The surface this binder covers, on a Nocardia protein annotated as DNA-directed RNA polymerase subunit beta, runs from an exposed, phenylalanine-rich helical patch, along a stretch of accessible backbone, to a region studded with arginines. The target sequence may be just one domain, and the binder is a 70-residue minibinder. Every structure and change in binding described here is computed, and none has been measured.

Target: MAMVDDTLGAITMPAELAARVRLHMQRQGIRLGPIISHPRSSRWTWLVRPDIPDDVATFARLFRAQIAVARPGGEIALPSPVRRHRGFRCWSQAPADGYRPSGMVVLTAVDACGGLSRRHRC

Starting binder: MTIEELKKKSAKELLELAGKEPEGDLMHGRFPFEDKEKGVEVYANLELIESDDDPDVYSVNINNHFERPQ

Computed backbone of the complex, before any changes:
Amino acid sequence: MAMVDDTLGAITMPAELAARVRLHMQRQGIRLGPIISHPRSSRWTWLVRPDIPDDVATFARLFRAQIAVARPGGEIALPSPVRRHRGFRCWSQAPADGYRPSGMVVLTAVDACGGLSRRHRC
Amino acid sequence: MTIEELKKKSAKELLELAGKEPEGDLMHGRFPFEDKEKGVEVYANLELIESDDDPDVYSVNINNHFERPQ
Repeated sequence: MAMVDDTLGAITMPAELAARVRLHMQRQGIRLGPIISHPRSSRWTWLVRPDIPDDVATFARLFRAQIAVARPGGEIALPSPVRRHRGFRCWSQAPADGYRPSGMVVLTAVDACGGLSRRHRC
Repeated sequence: MTIEELKKKSAKELLELAGKEPEGDLMHGRFPFEDKEKGVEVYANLELIESDDDPDVYSVNINNHFERPQ
């Protein structure tokens, strides 16, 4: 477990959206940083630099889109080699050199993929 | 209830309040509630995270939350 602080944050979103966001960021030449997969919950968590403003309109959009932003004092569940059953959390993108994208950059990519403006469902 | 009181609750208490059963290594839930002392509705995202070492132990995050006047 890692602690959220002023240097380490997390954004969790549905895995289908996350896969589209990953492709969008790659196409834009934006480094991904570490990404955790939660297969049983169908969620991905991006590790980010925490720069998302504490703004009611933004948080309401995130709430509606089922996107969670971890706040200082929260915990981030990192993958562990000792946990071995299928569907337990694992790295979708392993950490390499301490790089983490800006949280706002990730959210901008989410918005570009339509993740914050869903109007209907299939 | 207040957001400060919610932040102090254990994972077991939060699962009971939300009416949820443990399922998977990450449970994500929207948890709206009323803070009668402030006269607002609070909209909170909860994440309950299964421990690596003990599947009966969960950590709790109260992520992006906001308030709206009633």

The binder meets the target with three strands and their adjoining loops. At one end, its R30, Y43 and F66 gather around target F63. In the middle, binder N64 pairs with the backbone of target V69, and at the other end binder D25 and D52 engage target R89. From here on, residues belong to the binder unless marked as the target's.

The first mutant, L26K, replaces a first-strand leucine that lies against target H38 and R43 and hydrogen-bonds through its backbone to target S41. For this variant, the predicted strength of binding shrinks. The binder can no longer be placed reliably, perhaps because lysine brings positive charge to an already basic patch.

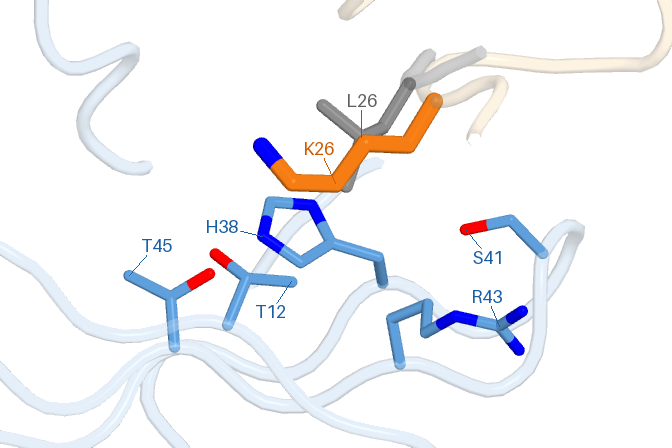
L26K beside target H38, S41 and R43, with the old side chain gray, the new one orange and target residues blue. Only one of the repeated predictions is pictured each time, with dashes for its possible hydrogen bonds; a bond that most other predictions lack is treated as absent in the text.

I49P/S59K changes a second-strand isoleucine resting on target M1 and A77, and a third-strand serine hydrogen-bonded to target E75. The pair is expected to weaken the complex. No dependable arrangement emerges. Proline lacks the amide hydrogen used in strand pairing, which makes it a suspect, but its effect cannot be separated from the lysine's.

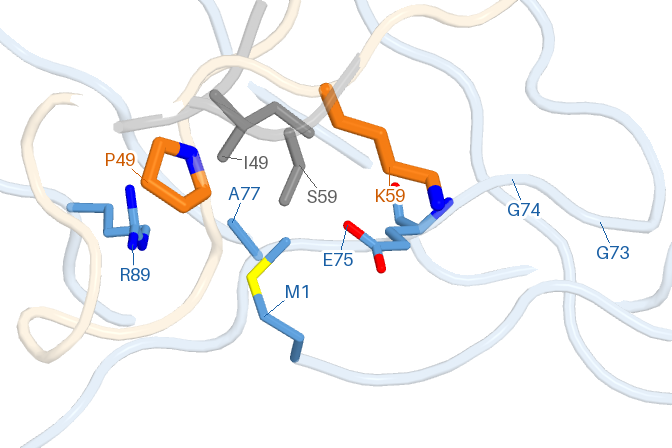
I49P/S59K laid onto the earlier design's pose, with target M1, E75 and A77.

A44Q enlarges a second-strand alanine that only grazes target F63. Predicted affinity goes down. The binder's placement becomes uncertain, and so marginal a contact does little to explain why.

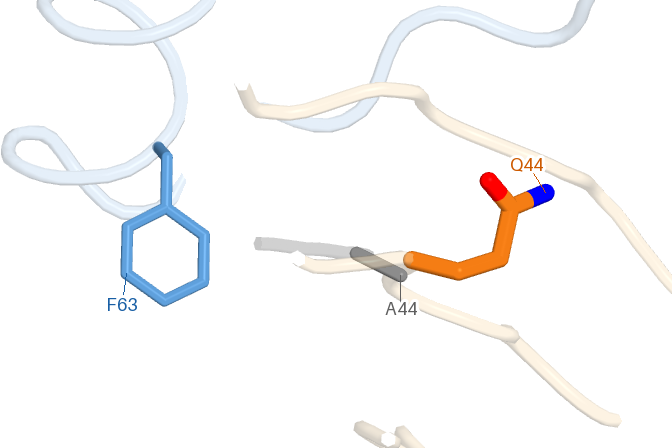
A44Q with target F63.

E50Q neutralizes a second-strand glutamate that leans on target F88 while its backbone bonds to target R89. What this does to modelled binding, relative to the incumbent (the best design so far), is improve it greatly. Q50 keeps the backbone bond but loses the packing, while H28 gains contact with target R43, and R30 reaches target Q66 and the backbone of target R64. Removing an acid near arginines is not an obvious gain; possibly it eases repulsion with the binder's own D25 and D52. E50Q is carried forward.

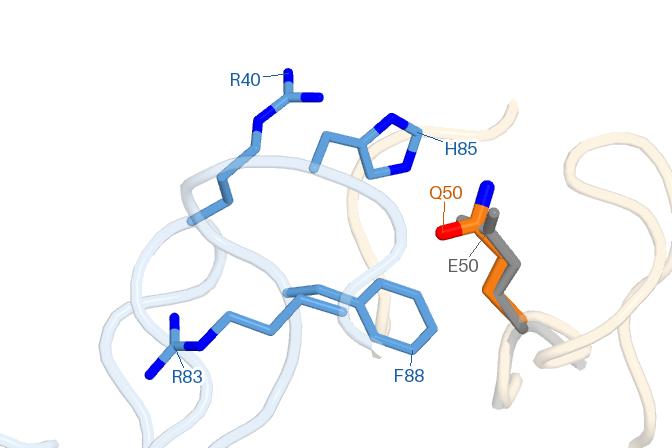
E50Q among target R40, R83, H85 and F88.

I49R/F66V alters I49, now against target M1 and E75, and third-strand F66, which nestles among target V56, F59, A60 and F63. The prediction classes this mutant as strongly affinity-reducing. It yields no trustworthy complex. Valine probably cannot cover the hydrophobic patch as a phenyl ring does, though the arginine may also cost something.

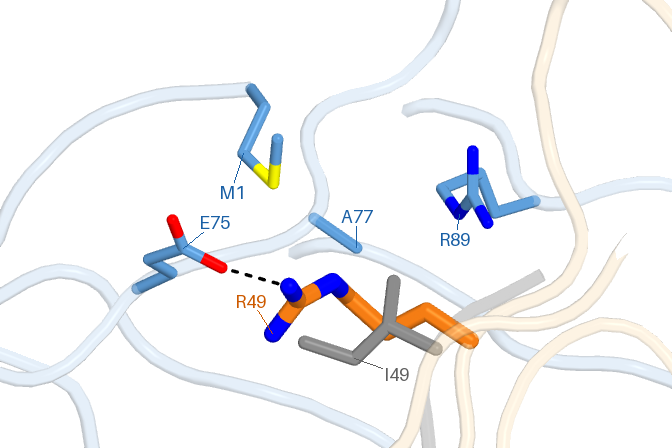
I49R with target M1, E75, A77 and R89.

N64D/F66M changes the same phenylalanine together with N64, which contacts target F59 and hydrogen-bonds to the backbone of target V69. Under these substitutions, computed binding is far worse. The binding mode is unresolved. Aspartate lacks asparagine's side-chain donor and methionine lacks a flat aromatic face, so either could loosen the third strand's hold.

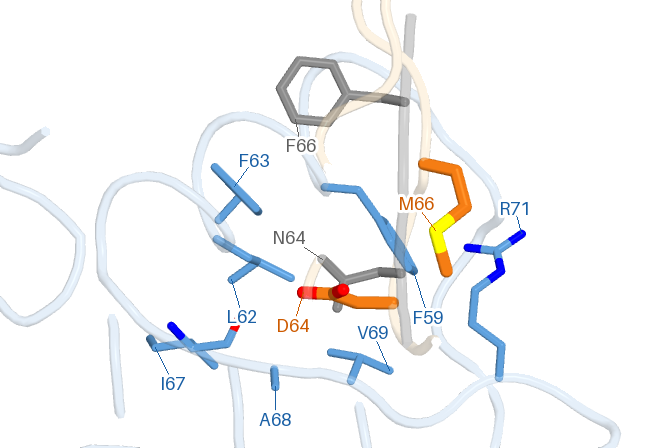
N64D/F66M with target F59, F63, I67 and V69.

G24Y/D52W puts aromatics at two loop positions: G24 skims target R40, while D52 forms a salt bridge with target R89 and a backbone bond to target R84. For this variant, the predicted strength of binding falls sharply. Y24 adds no real contact, W52 settles against target S80 and F88, and R30 lets go of target R64 and Q66. The new packing seems a poor exchange for the salt bridge, although losing glycine could also strain its loop.

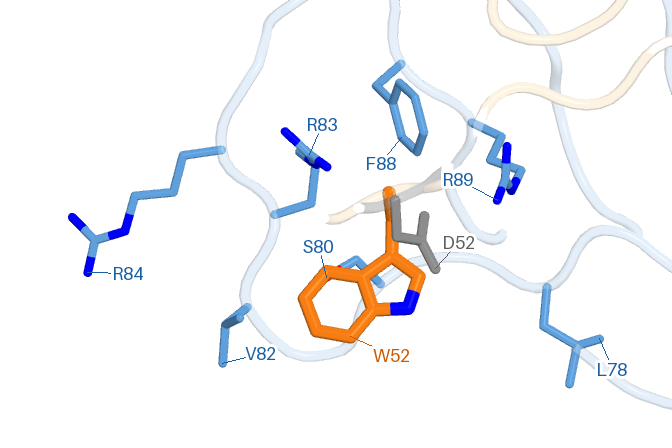
D52W with target S80, R84, F88 and R89.

Y43F/N63A removes the hydroxyl from a second-strand tyrosine lying on target F63 and trims a third-strand asparagine lying on target A68 and V69. Together they are expected to strengthen the complex. F43 keeps the ring contact, N45 joins it on target F63, and A63 and N64 engage target R71, the alanine backbone to backbone. Hydrogen bonds from N45, S59 and N64 to target I67, E75 and V69, respectively, drop out. A less polar face may suit this nonpolar stretch, but neither substitution can take sole credit. Both join E50Q in the incumbent.

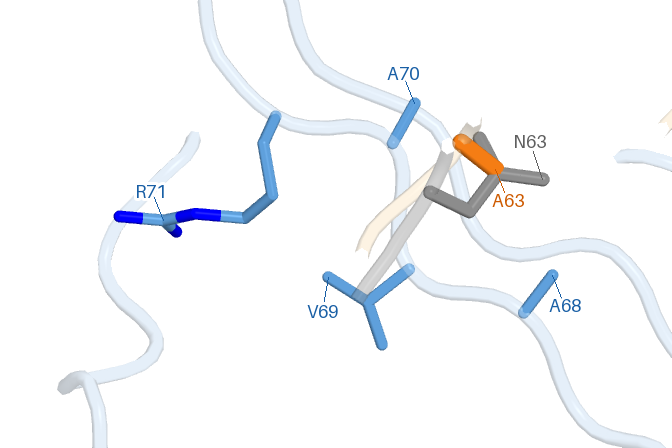
N63A with target A68, V69, A70 and R71.

D25M/I49V shortens the isoleucine on target M1 and A77 and replaces D25, a loop residue that hydrogen-bonds to target H38, touches target F88 and pairs with the charge of target R89. Predicted affinity drops steeply. No convincing docked structure results. Methionine cannot reproduce the aspartate's polar network, which is the likelier cause, though valine is not tested alone.

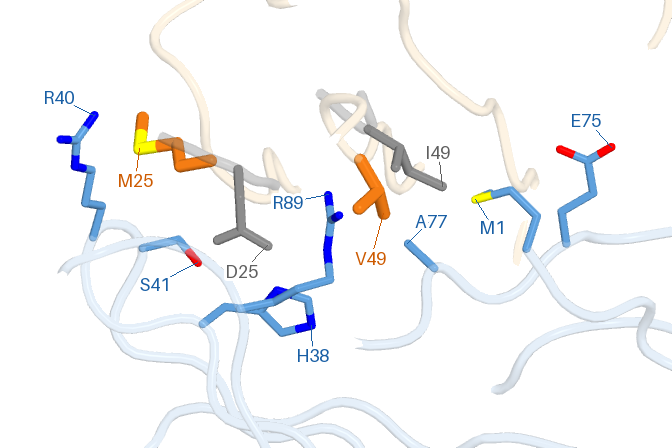
D25M/I49V with target M1, H38, A77 and R89.

F43W/Q50Y enlarges F43, on target F63, and Q50, which in the incumbent touches target F88 and bonds through its backbone to target R89. What this does to modelled binding is reduce it severely. W43 stays on target F63, and Y50 keeps the backbone bond but turns to target R40, while D25 loses several contacts with target F88 and R89. The added bulk may be displacing the D25 loop.

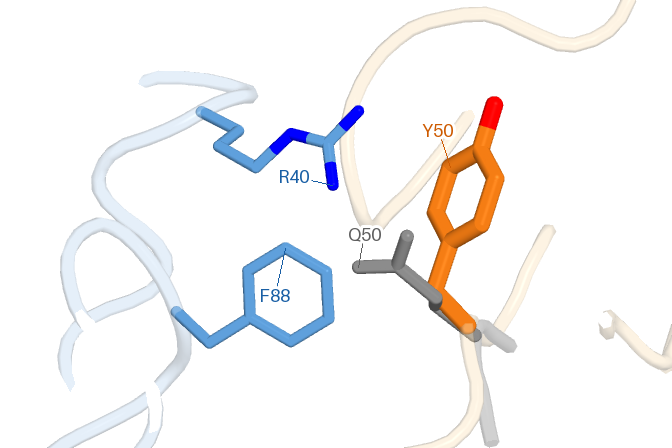
Q50Y with target R40 and F88.

F43L/D52Y swaps the ring on target F63 for leucine and replaces the aspartate that engages target R83 and R89. This mutant is computed to be strongly affinity-reducing. L43 still meets target F63, and Y52 lies along target S80, P81 and R84. Hydrogen bonds regained by N45 and S59 do not compensate. As with D52W, the lost salt bridge to target R89 is a plausible cause, again confounded by a second substitution.

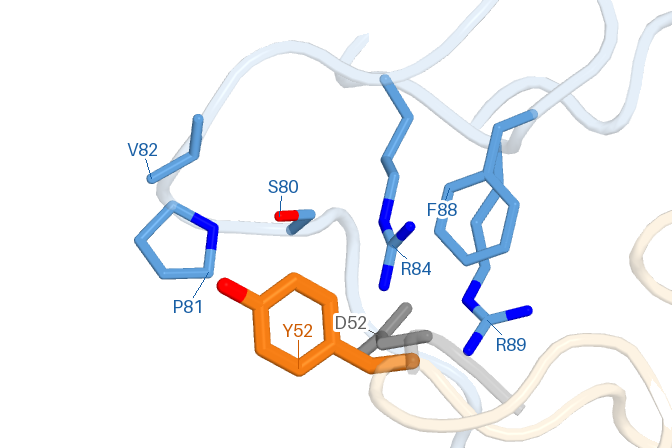
D52Y with target S80, P81, R84 and R89.

F31L changes a first-strand phenylalanine with only a glancing contact to target F63. Under F31L, predicted binding is worse. Leucine is equally peripheral, but contacts shift elsewhere, and A63 loses its backbone bond to target R71. The ring may matter indirectly, by supporting the binder's fold.

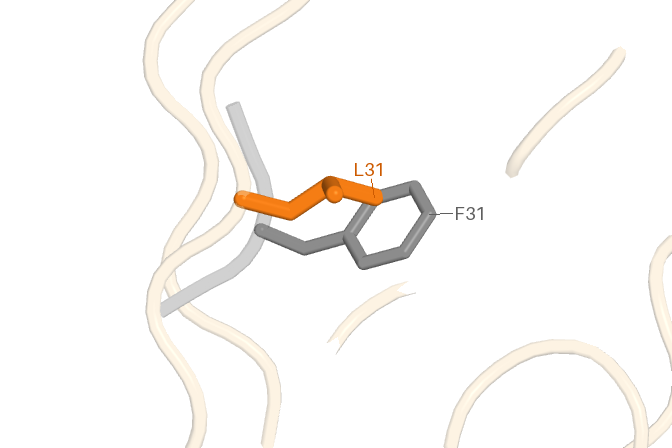
F31L, with no target residue near enough to be drawn.

G24D/N61S alters the loop glycine near target R40 and a third-strand asparagine that rests on target E75 and bonds to its backbone. For this variant, the expected strength of binding shrinks greatly. Its position on the target is ill-defined. Serine may be too short to keep the bond, or the loop may need glycine's flexibility, which would also fit the G24Y mutant.

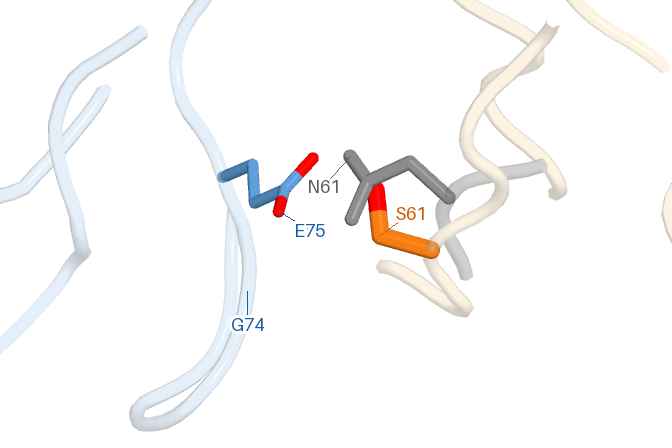
N61S with target G74 and E75.

H28D/S51Y replaces a first-strand histidine lying against target R43 and Q66, and a loop serine at the fringe of target F88 and R89. The pair is expected to weaken the complex considerably. D28 forms a salt bridge with target R43 and Y51 reaches target M1 and E75, but D25 loses its salt bridge to target R89 and R30 its bond to target R64. The new contacts apparently come at the expense of more valuable ones.

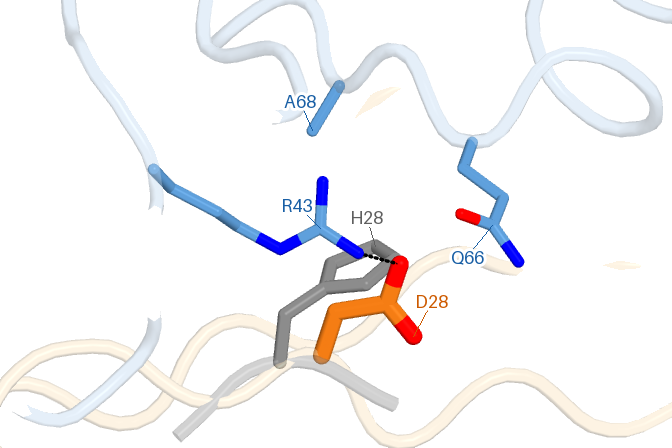
H28D with target R43, Q66 and A68.

H28T changes only that histidine beside target R43 and Q66. Predicted affinity declines. T28 hydrogen-bonds to target R43, and E23 gains a salt bridge to target R40. Like aspartate, threonine gives up the contact with target Q66, suggesting that the ring's broad packing is worth more than an added polar bond.

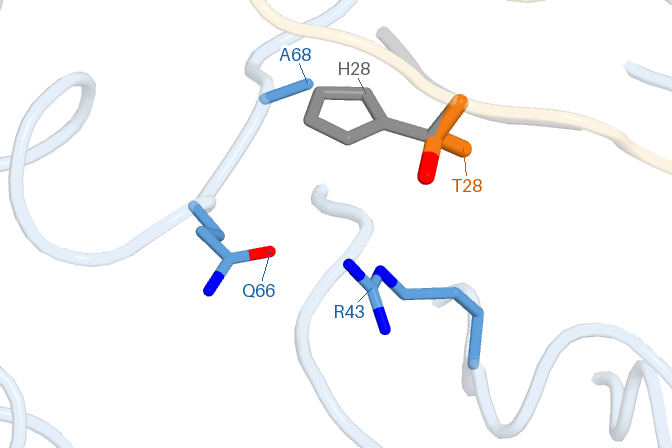
H28T with target R43, Q66 and A68.

L26T/E67D shortens the leucine on target H38 and a third-strand glutamate that just brushes target V56. Relative to the incumbent, the effect on modelled binding is a large reduction. There is no reliable complex to inspect. Taken with L26K, this suggests that position 26 prefers a nonpolar side chain, though E67D may contribute.

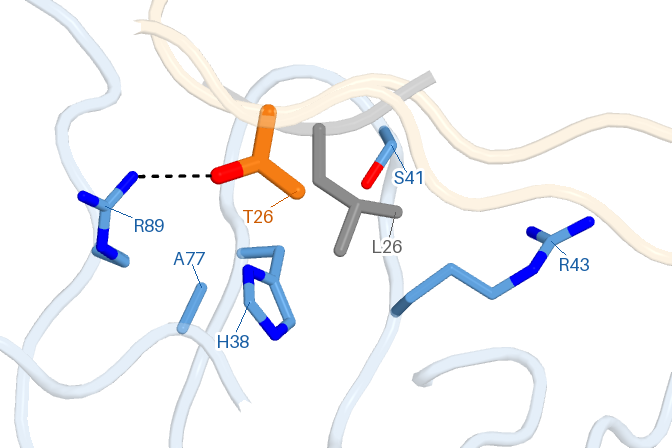
L26T with target H38, S41 and R43.

G39N/N45Q changes two second-strand residues: G39 has no lasting contact with the target, and N45 lies on target F63 and A68. The prediction classes this mutant as affinity-enhancing. N39 remains unengaged, while Q45 keeps the packing and adds a hydrogen bond to the backbone of target I67. S59 regains target E75 and N64 its backbone pairing with target V69, as contacts with target R71 are lost. Glutamine's extra methylene may let it pack and bond at once, though an indirect effect of N39 cannot be excluded. Both substitutions are carried forward.

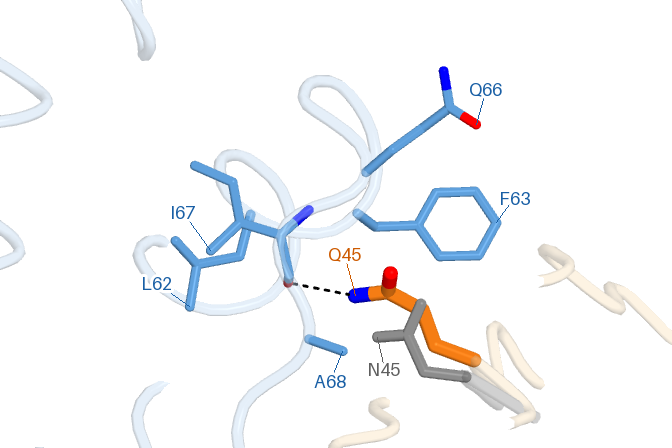
N45Q with target F63, I67 and A68.

P32I/S59T replaces a first-strand proline at the edge of target F63 and the serine bonded to target E75. Under this pair, predicted binding is essentially unaffected, and the incumbent stays. I32 now rests on target F63, but T59 loses the hydrogen bond and R30 its bond to target R64, so gains and losses may cancel.

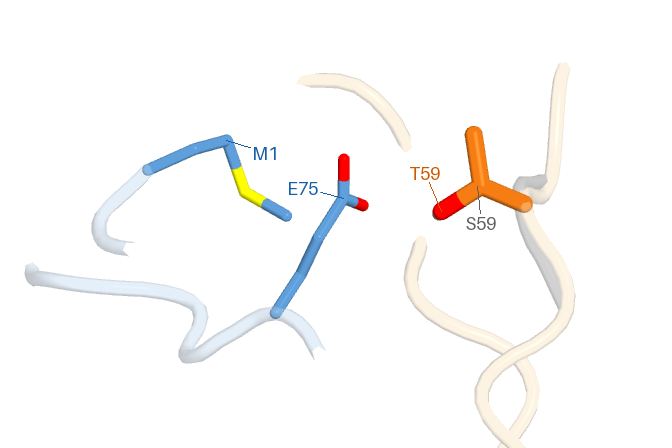
S59T with target M1 and E75.

The best design overall is therefore G39N/Y43F/N45Q/E50Q/N63A, predicted to bind far better than the start, with a confidently modelled interface.

Final binder: MTIEELKKKSAKELLELAGKEPEGDLMHGRFPFEDKEKNVEVFAQLELIQSDDDPDVYSVNIANHFERPQ

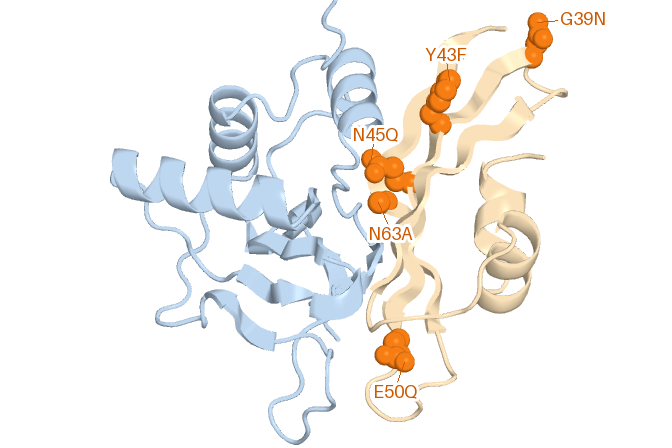
The whole final complex, with the target pale blue, the binder pale orange and side chains that differ from the start as orange spheres.

The predictions favor a binder that covers target F59 and F63 with phenylalanines at 66 and 43, flanked by R30. Along target I67 to V69, they favor amides that can both pack and bond to backbone, Q45 and N64, with a small alanine at 63. Nearby, S59 and N61 supply hydrogen bonds to target E75, and I49 offers a nonpolar contact to target M1 and A77. At the basic end, they favor aspartates at 25 and 52 for target R89, leucine at 26 against target H38, histidine at 28 across target R43 and Q66, and neutral glutamine at 50, the only gain traced to a single substitution.

They disfavor trading those aspartates for hydrophobic bulk, making position 26 polar, shrinking H28 or F31, enlarging A44, and replacing G24, I49 or F66. Much of that evidence comes from paired substitutions, so it is firmest at positions 26, 28, 31 and 44, each of which is changed alone.